The target was a transcription regulator PadR N-terminal domain-containing protein from Chloroflexota.

Target sequence: MRRRPGALLSIEASLLQAGLQLRLQGTPEFHGFMIAKEIKHQKEAKRYVTQGTLYRALNRMENAGLLTSRWEDPEISEREGRPRRRLYQVTASGEQALAKAKQTTPDRPQGLETRKAEN

Starting nanobody, numbered sequentially along the chain: QVKLQESGGGLVQPGGSLRLSCASSVPSSAILQTGWYRQAPGKQRELVAGILITGLGLYADSVKGRFTISRDDAKNTVFLQMNSLTTEDTAVYYCNAYLERDRRLTYYWGQGTQVTVSS

Modelled complex:
Amino acid sequence: MRRRPGALLSIEASLLQAGLQLRLQGTPEFHGFMIAKEIKHQKEAKRYVTQGTLYRALNRMENAGLLTSRWEDPEISEREGRPRRRLYQVTASGEQALAKAKQTTPDRPQGLETRKAEN
Amino acid sequence: QVKLQESGGGLVQPGGSLRLSCASSVPSSAILQTGWYRQAPGKQRELVAGILITGLGLYADSVKGRFTISRDDAKNTVFLQMNSLTTEDTAVYYCNAYLERDRRLTYYWGQGTQVTVSS
């Protein structure tokens, strides 16, 4: 899958929008399962995202500066009896990239109706 | 210290319009996001719309096309224009801001303003 500088892939835009929606809902940090669930709730849903595709996208986005991440406090995972989670947060660059992508979404329909351009 | 004051609620007939205001004691440039939320009797509070520091607006599916969120930085005020109201829009509407205070990012809530859509 190739990418132009400054352009967002469809899954990247979906992840940023979902992450910002979670932040609006009171959850500024998310792990992979949370974000996958939030993406499924979007009515402009893409097809199901595999776990491998999801984590490759998260890694690319962090390397590109669109997300930051940290490991959760090990005390939390030990108390809950589960592995530590990697927590992601949308950066200012991620917000700007999504805003730019939404500004360039075509508003002229060719056949009219399939205007669901990737965002 | 951080104060959010909602206004603009009231009684309106179905099909009518209202504009809610959320005035902040903190400059808009310091607020990462402002959201409008609503809670109807017996229901959970739900996100209605949010505006990010970039100016990007995000909307719940139930209000897309009818509600518009906007910001006036000179007045440190976020607006929610609500058009084509139905009885299902009746709720207390709350403003929330996500911003940094004392090197911590924190959510701050207003007290709410009642919107009643009734014939």
């Amino acid at each position: 899958m190739r990418r132009r500088p400054g352009a967002l892939l469809s899954i990247e835009a979906s992840l940023l929008q979902a992450g910002l929606q979670l932040r609006l809902q009171g959850t500024p940090e998310f792990h992979g399962f949370m974000i996958a669930k939030e993406i499924k709730h979007q009515k402009e849903a893409k097809r199901y995202v595999t776990q491998g595709t999801l984590y490759r996208a998260l890694n690319r986005m962090e390397n590109a500066g669109l997300l930051t991440s940290r490991w959760e406090d090990p005390e939390i995972s030990e108390r809950e009896g589960r592995p530590r989670r990697r927590l992601y947060q949308v950066t200012a660059s991620g917000e700007q990239a999504l805003a730019k992508a939404k500004q360039t979404t075509p508003d002229r329909p060719q056949g009219l109706e399939t205007r669901k351009a990737e965002n | 210290q951080v104060k959010l004051q909602e206004s603009g609620g009231g009684l309106v007939q179905p099909g009518g319009s209202l504009r809610l205001s959320c005035a902040s004691s903190v400059p808009s440039s310091a607020i990462l996001q402002t959201g409008w939320y609503r809670q109807a009797p017996g229901k959970q509070r739900e996100l209605v719309a949010g505006i990010l520091i970039t100016g990007l607006g995000l909307y719940a599916d139930s209000v897309k096309g009818r509600f518009t969120i906007s910001r006036d930085d000179a007045k440190n005020t976020v607006f929610l224009q609500m058009n084509s109201l139905t009885t299902e829009d009746t709720a207390v509407y709350y403003c929330n801001a996500y911003l940094e205070r004392d090197r911590r990012l924190t959510y701050y809530w207003g007290q709410g303003t009642q919107v009643t859509v009734s014939s």

All structures and all changes in binding described here were computed, and none was checked by experiment.

The first design carried R103->T in the nanobody's CDR3, where the arginine had no lasting contact with the target. It was expected to bind about as well as the starting sequence, which remained the parent. The threonine made no contact either, so the lost positive charge apparently mattered little.

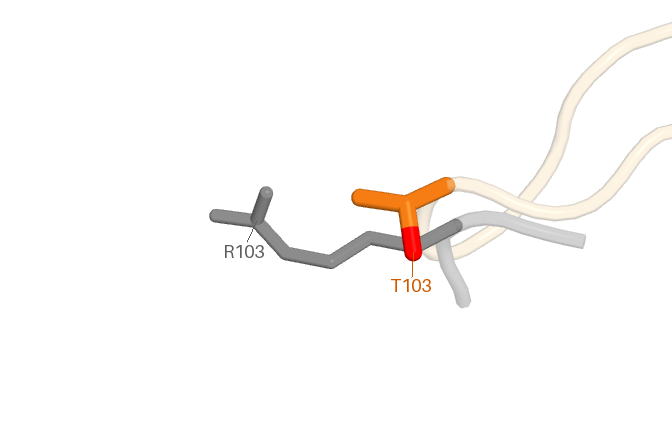
R103->T, with no target residue near enough to draw; in the close-ups the old side chain is gray, the new one orange and target residues blue. Dashes in these pictures mark polar contacts in a single prediction; the description keeps to bonds found in a majority of the models.

The next design combined T54->S in CDR2 with Y107->A in CDR3. T54 had rested against the target's E95, while Y107 had hydrogen-bonded to the backbone of target R23 and lain against the loop residues G26 and P28. The result was expected to be a weaker binder and was set aside. A107 made no steady contact, and S54 only grazed target E95, Q96 and A99. The nanobody shifted, losing the bond from its Q33 to the R23 backbone and the contact of its L56 with target L98. Its R103 gained a backbone hydrogen bond to target Q89, but its R104 came up against the like-charged target R70. Removal of the tyrosine was a plausible cause, although the two mutations were not separated here.

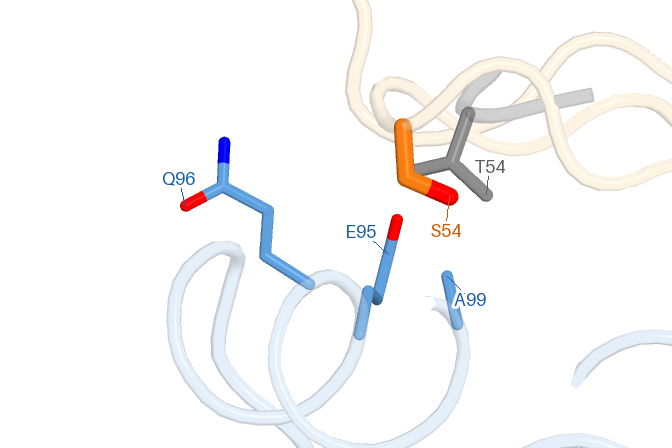
T54->S beside target E95, Q96 and A99.

Y107->R was then made alone, exchanging the aromatic side chain that met target R23, G26 and P28 for a long, charged one. This design was expected to be a much weaker binder than the parent sequence and was dropped. No reliable binding arrangement emerged. Arginine can donate hydrogen bonds, but it probably could not replace a flat ring against glycine and proline, and it would have brought positive charge close to R23.

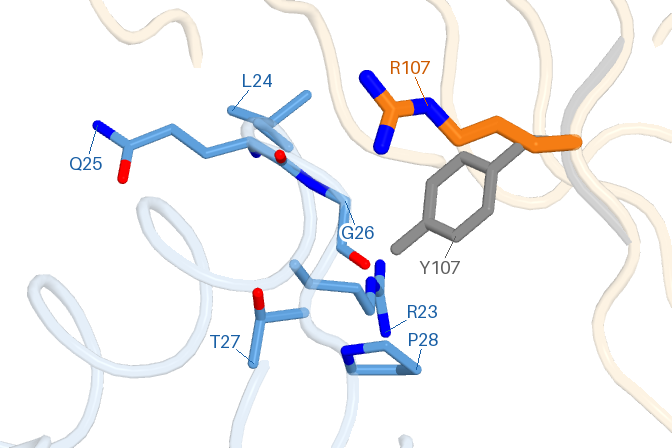
Y107->R overlaid on the parent's pose, with target residues R23 through P28.

Q33->H in CDR1 was paired with L52->F in CDR2. Q33 had touched target R23 and L24 and hydrogen-bonded to both the side chain and the backbone of R23, whereas L52 had touched only target L20. Expected to be a stronger binder, this design became the parent sequence. H33 gave up the backbone bond but kept the other hydrogen bond and the packing against R23 and L24. F52 reached target L20, R23, L24 and E95. The larger ring seemed to fill space the leucine had left open, covering two leucines and perhaps the nonpolar stems of the charged residues, but the gain could be assigned only to the pair.

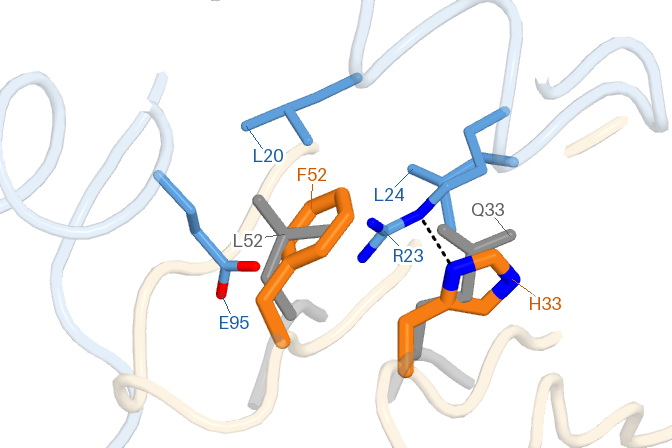
L52->F and Q33->H with target L20, R23, L24 and E95.

On this parent, Y107->M put a flexible, nonpolar side chain in place of the tyrosine that bonded to the target's R23 backbone and covered G26 and P28. A much weaker binder was expected, and the mutation was not kept. M107 found no stable contact and the nanobody moved, so that H33 lost its hydrogen bond to R23 and F52 no longer lay against that residue. Hydrophobic character alone was evidently insufficient. The tyrosine's ring and hydroxyl probably helped to position the other loops around R23.

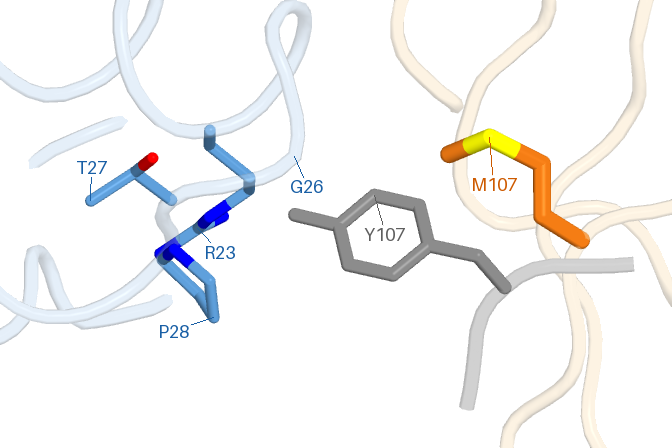
Y107->M near target R23, G26, T27 and P28.

Another design joined Y107->M to F52->Y, which added a hydroxyl to the ring lying among target L20, R23, L24 and E95 while again removing the tyrosine from R23, G26 and P28. It too was expected to be a far weaker binder, and the parent stood. The complex could not be modelled with confidence. Because Y107->M had been so costly by itself, the result said little about tyrosine at position 52, except that it did not make up for the loss.

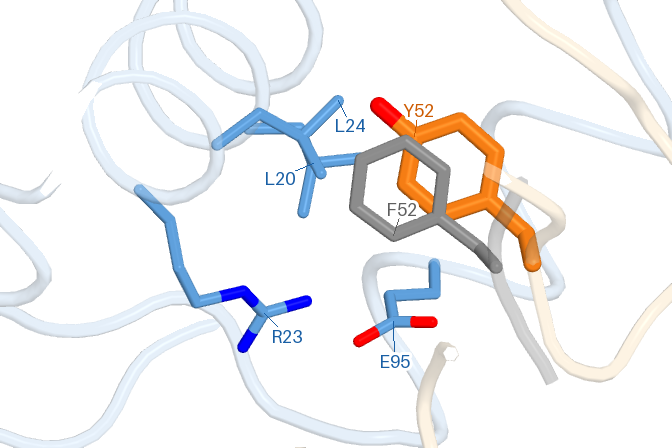
F52->Y among target L20, R23, L24 and E95.

R103->T was tried again, now in the presence of H33 and F52, with the arginine still making no regular contact with the target. Expected binding was essentially unchanged, and R103 was retained. The threonine again stayed clear of the target, consistent with a position outside the interface in both backgrounds.

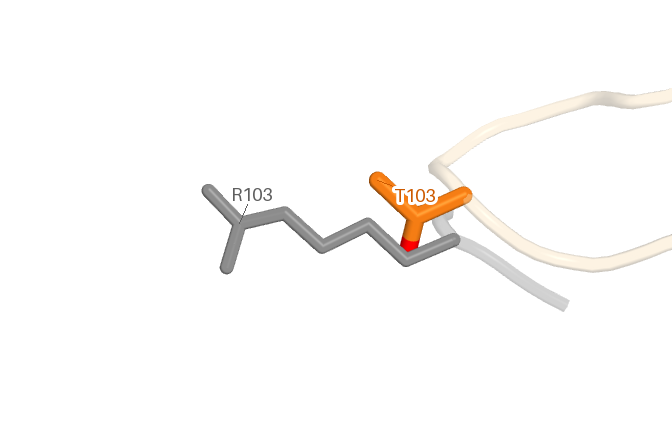
R103->T, with no target residue close enough to be shown.

L58->R altered a CDR2 leucine that nestled against Q17, L20 and L24 on a target helix. The design was expected to be a much weaker binder and was discarded. It yielded no dependable model of the complex. The likely difficulty was that a charged group pressed against two leucines would have to shed water with little to compensate for it.

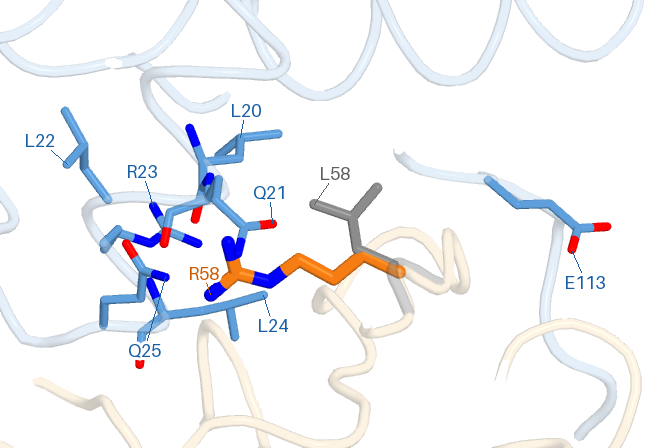
L58->R overlaid on the parent's pose, with target residues L20 through Q25 and E113.

T54->S was next made on its own. In the current parent, T54 formed hydrogen bonds to target E95, one of them involving backbone, and touched both E95 and Q96. The serine version was expected to be a stronger binder and took over as the parent sequence. S54 preserved the hydrogen bonds and the packing with E95 but no longer touched Q96. The contacts did not explain the gain, though losing a methyl group may have let the hydroxyl settle more comfortably. In hindsight, this pointed to Y107->A as the liability in the earlier double mutant, albeit on a different background.

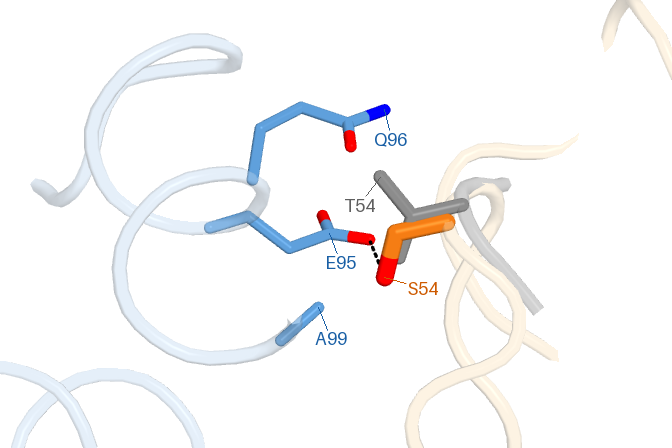
T54->S with target E95, Q96 and A99.

Y98->Q replaced a CDR3 tyrosine that lay against target R23 and P28. The expectation was a much weaker binder, so the tyrosine stayed. Q98 had no persistent contact, and the damage spread: H33 lost its hydrogen bond to R23, F52 its packing against R23, and Y107 its bond to the R23 backbone. The ring at position 98 may have held the target arginine where these other nanobody residues could engage it.

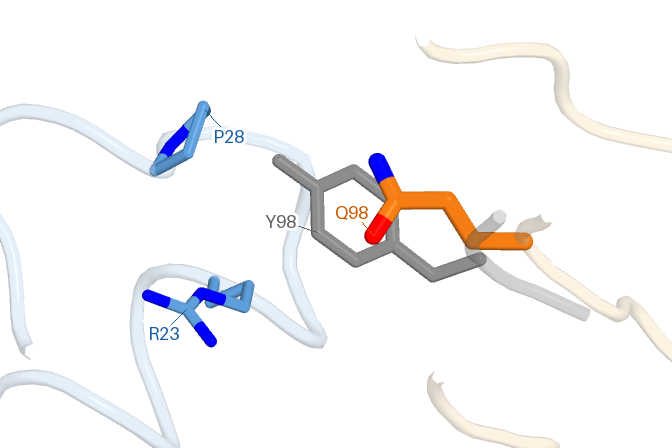
Y98->Q beside target R23 and P28.

Y98->R offered a longer, positively charged side chain to the same site on target R23 and P28. This design was expected to be a weaker binder and was not adopted. R98 merely brushed P28. Both H33's hydrogen bond and F52's contact with R23 disappeared, and Y107 came off P28, which the nanobody's L105 now touched. Length was apparently no substitute for an aromatic face.

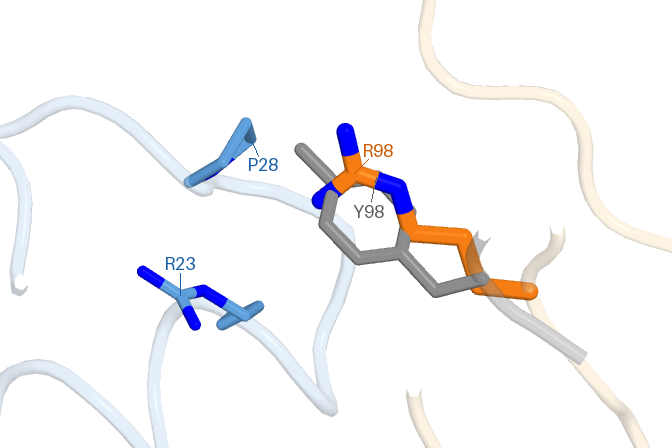
Y98->R beside target R23 and P28.

With Y98->G, the side chain that met target R23 and P28 was removed altogether. Again a weaker binder was expected, and the parent was unchanged. G98 made no steady contact, and H33, F52 and Y107 suffered the same losses as with arginine, while L105 moved against both R23 and P28. Such partial cover by L105 may explain why glycine and arginine cost less than glutamine. All three substitutions disturbed the contacts around R23, suggesting that the missing ring was the common cause.

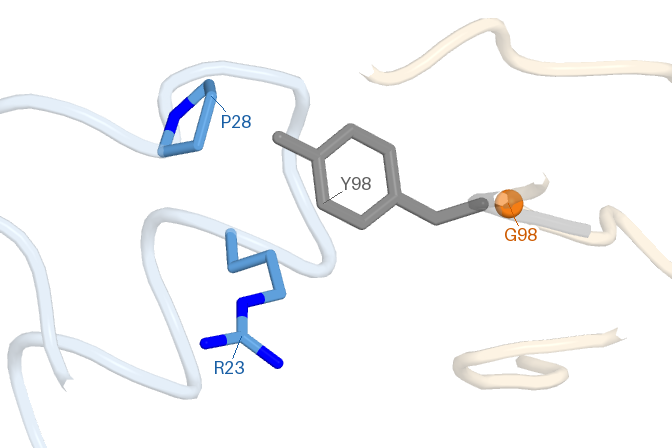
Y98->G beside target R23 and P28.

Y59->T in CDR2 was combined with Y107->N. Y59 had only skimmed target G111 and L112, while Y107 supplied the bond to the R23 backbone and the packing on G26 and P28. This design was expected to be a far weaker binder and was abandoned. It could not be placed reliably on the target. Asparagine is polar but short and has no ring, so the earlier results at position 107 made it the likelier culprit, though a contribution from Y59->T could not be excluded.

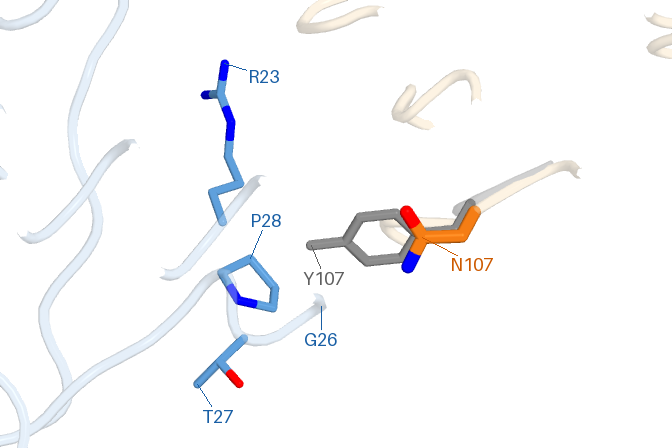
Y107->N overlaid on the parent's pose, with target R23, G26, T27 and P28.

S54->K put a positive charge where the serine had hydrogen-bonded to and rested against the target's acidic E95. The lysine design was expected to be a much weaker binder, and the serine was kept. The nanobody bound in a different orientation, with K54 making only glancing contact with target A92, E95 and Q96 and forming no salt bridge. Taken with the preference for serine over threonine, this suggested a close-fitting site where a small hydroxyl side chain mattered more than opposite charge.

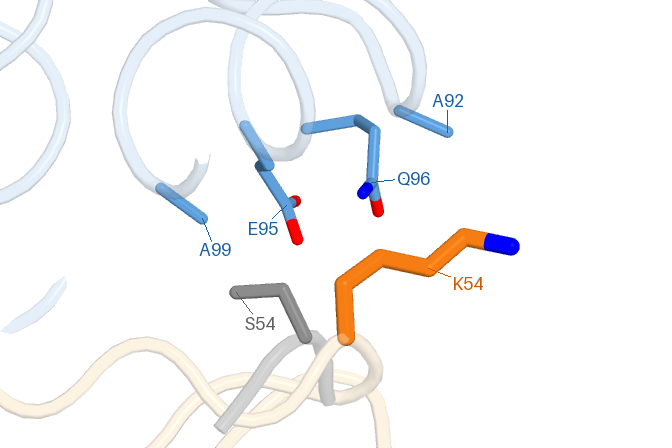
S54->K with target A92, E95, Q96 and A99.

F52->L restored the original leucine and was accompanied by Y59->F. F52 had spanned target L20, R23, L24 and E95, and Y59 had lightly touched G111 and L112. The pair was expected to give a much weaker binder and was not carried forward. The nanobody shifted, L52 reached only L20 and E95, and F59 had no lasting contact. The lost packing on R23 and L24 supported a role for the phenylalanine ring, although removal of the Y59 hydroxyl may also have contributed.

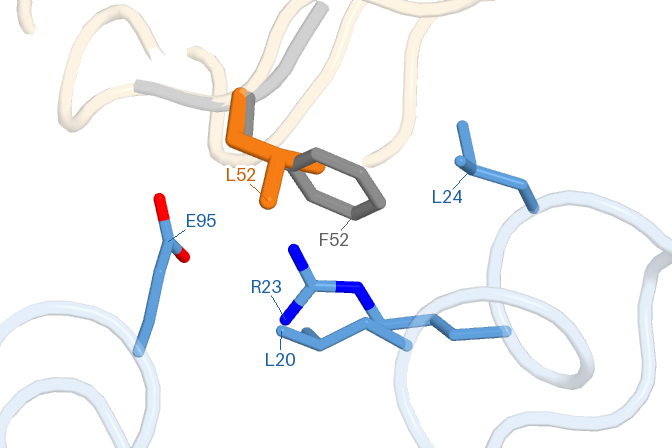
F52->L among target L20, R23, L24 and E95.

I53->R changed a CDR2 residue whose only interaction was a backbone hydrogen bond to target E95. The design was expected to be neither a stronger nor a weaker binder to any clear degree, and the isoleucine remained. R53 kept the bond without adding a salt bridge, and the neighboring S54 picked up a contact with target Q96. An interaction made through the main chain could plausibly survive even this large change of side chain.

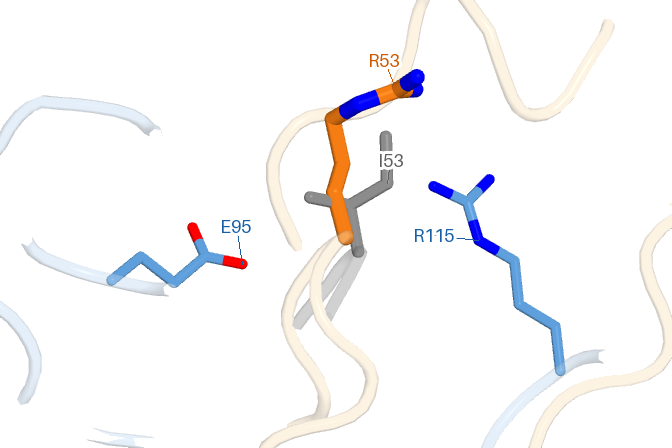
I53->R with target E95 and R115.

The best design overall carried Q33->H, L52->F and T54->S. It was expected to be a much stronger binder than the starting nanobody, and its interface was predicted with confidence.

Final sequence: QVKLQESGGGLVQPGGSLRLSCASSVPSSAILHTGWYRQAPGKQRELVAGIFISGLGLYADSVKGRFTISRDDAKNTVFLQMNSLTTEDTAVYYCNAYLERDRRLTYYWGQGTQVTVSS

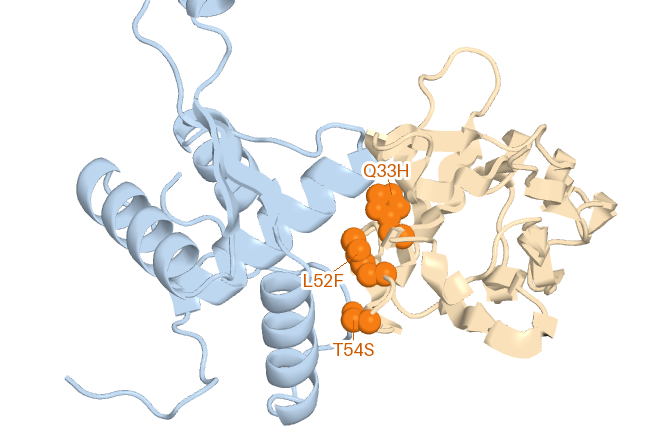
The whole final complex, with the target pale blue, the nanobody pale orange and the side chains that differ from the start as orange spheres.

The predictions favored a binder that enclosed the target's R23 and covered the neighboring L20, L24 and P28. Tyrosines at nanobody positions 98 and 107 were central, the first lying against R23 and P28 and the second bonding to the R23 backbone while covering G26 and P28. Histidine at 33 and phenylalanine at 52, favored as a pair, completed the surroundings of R23. The target's leucines called for nonpolar partners such as F52 and L58, and its E95 was best met by a small serine at 54 and the backbone at 53. The nanobody's Y37 and L47 on target L24, and its L56 on target L98, A99 and K102, also belonged to the interface but were never varied. Positions 53 and 103 tolerated the substitutions tried, without benefit. The predictions argued against giving up the tyrosine at 98 or 107, and against long, positively charged side chains at 54 or 58, even with a target glutamate close by.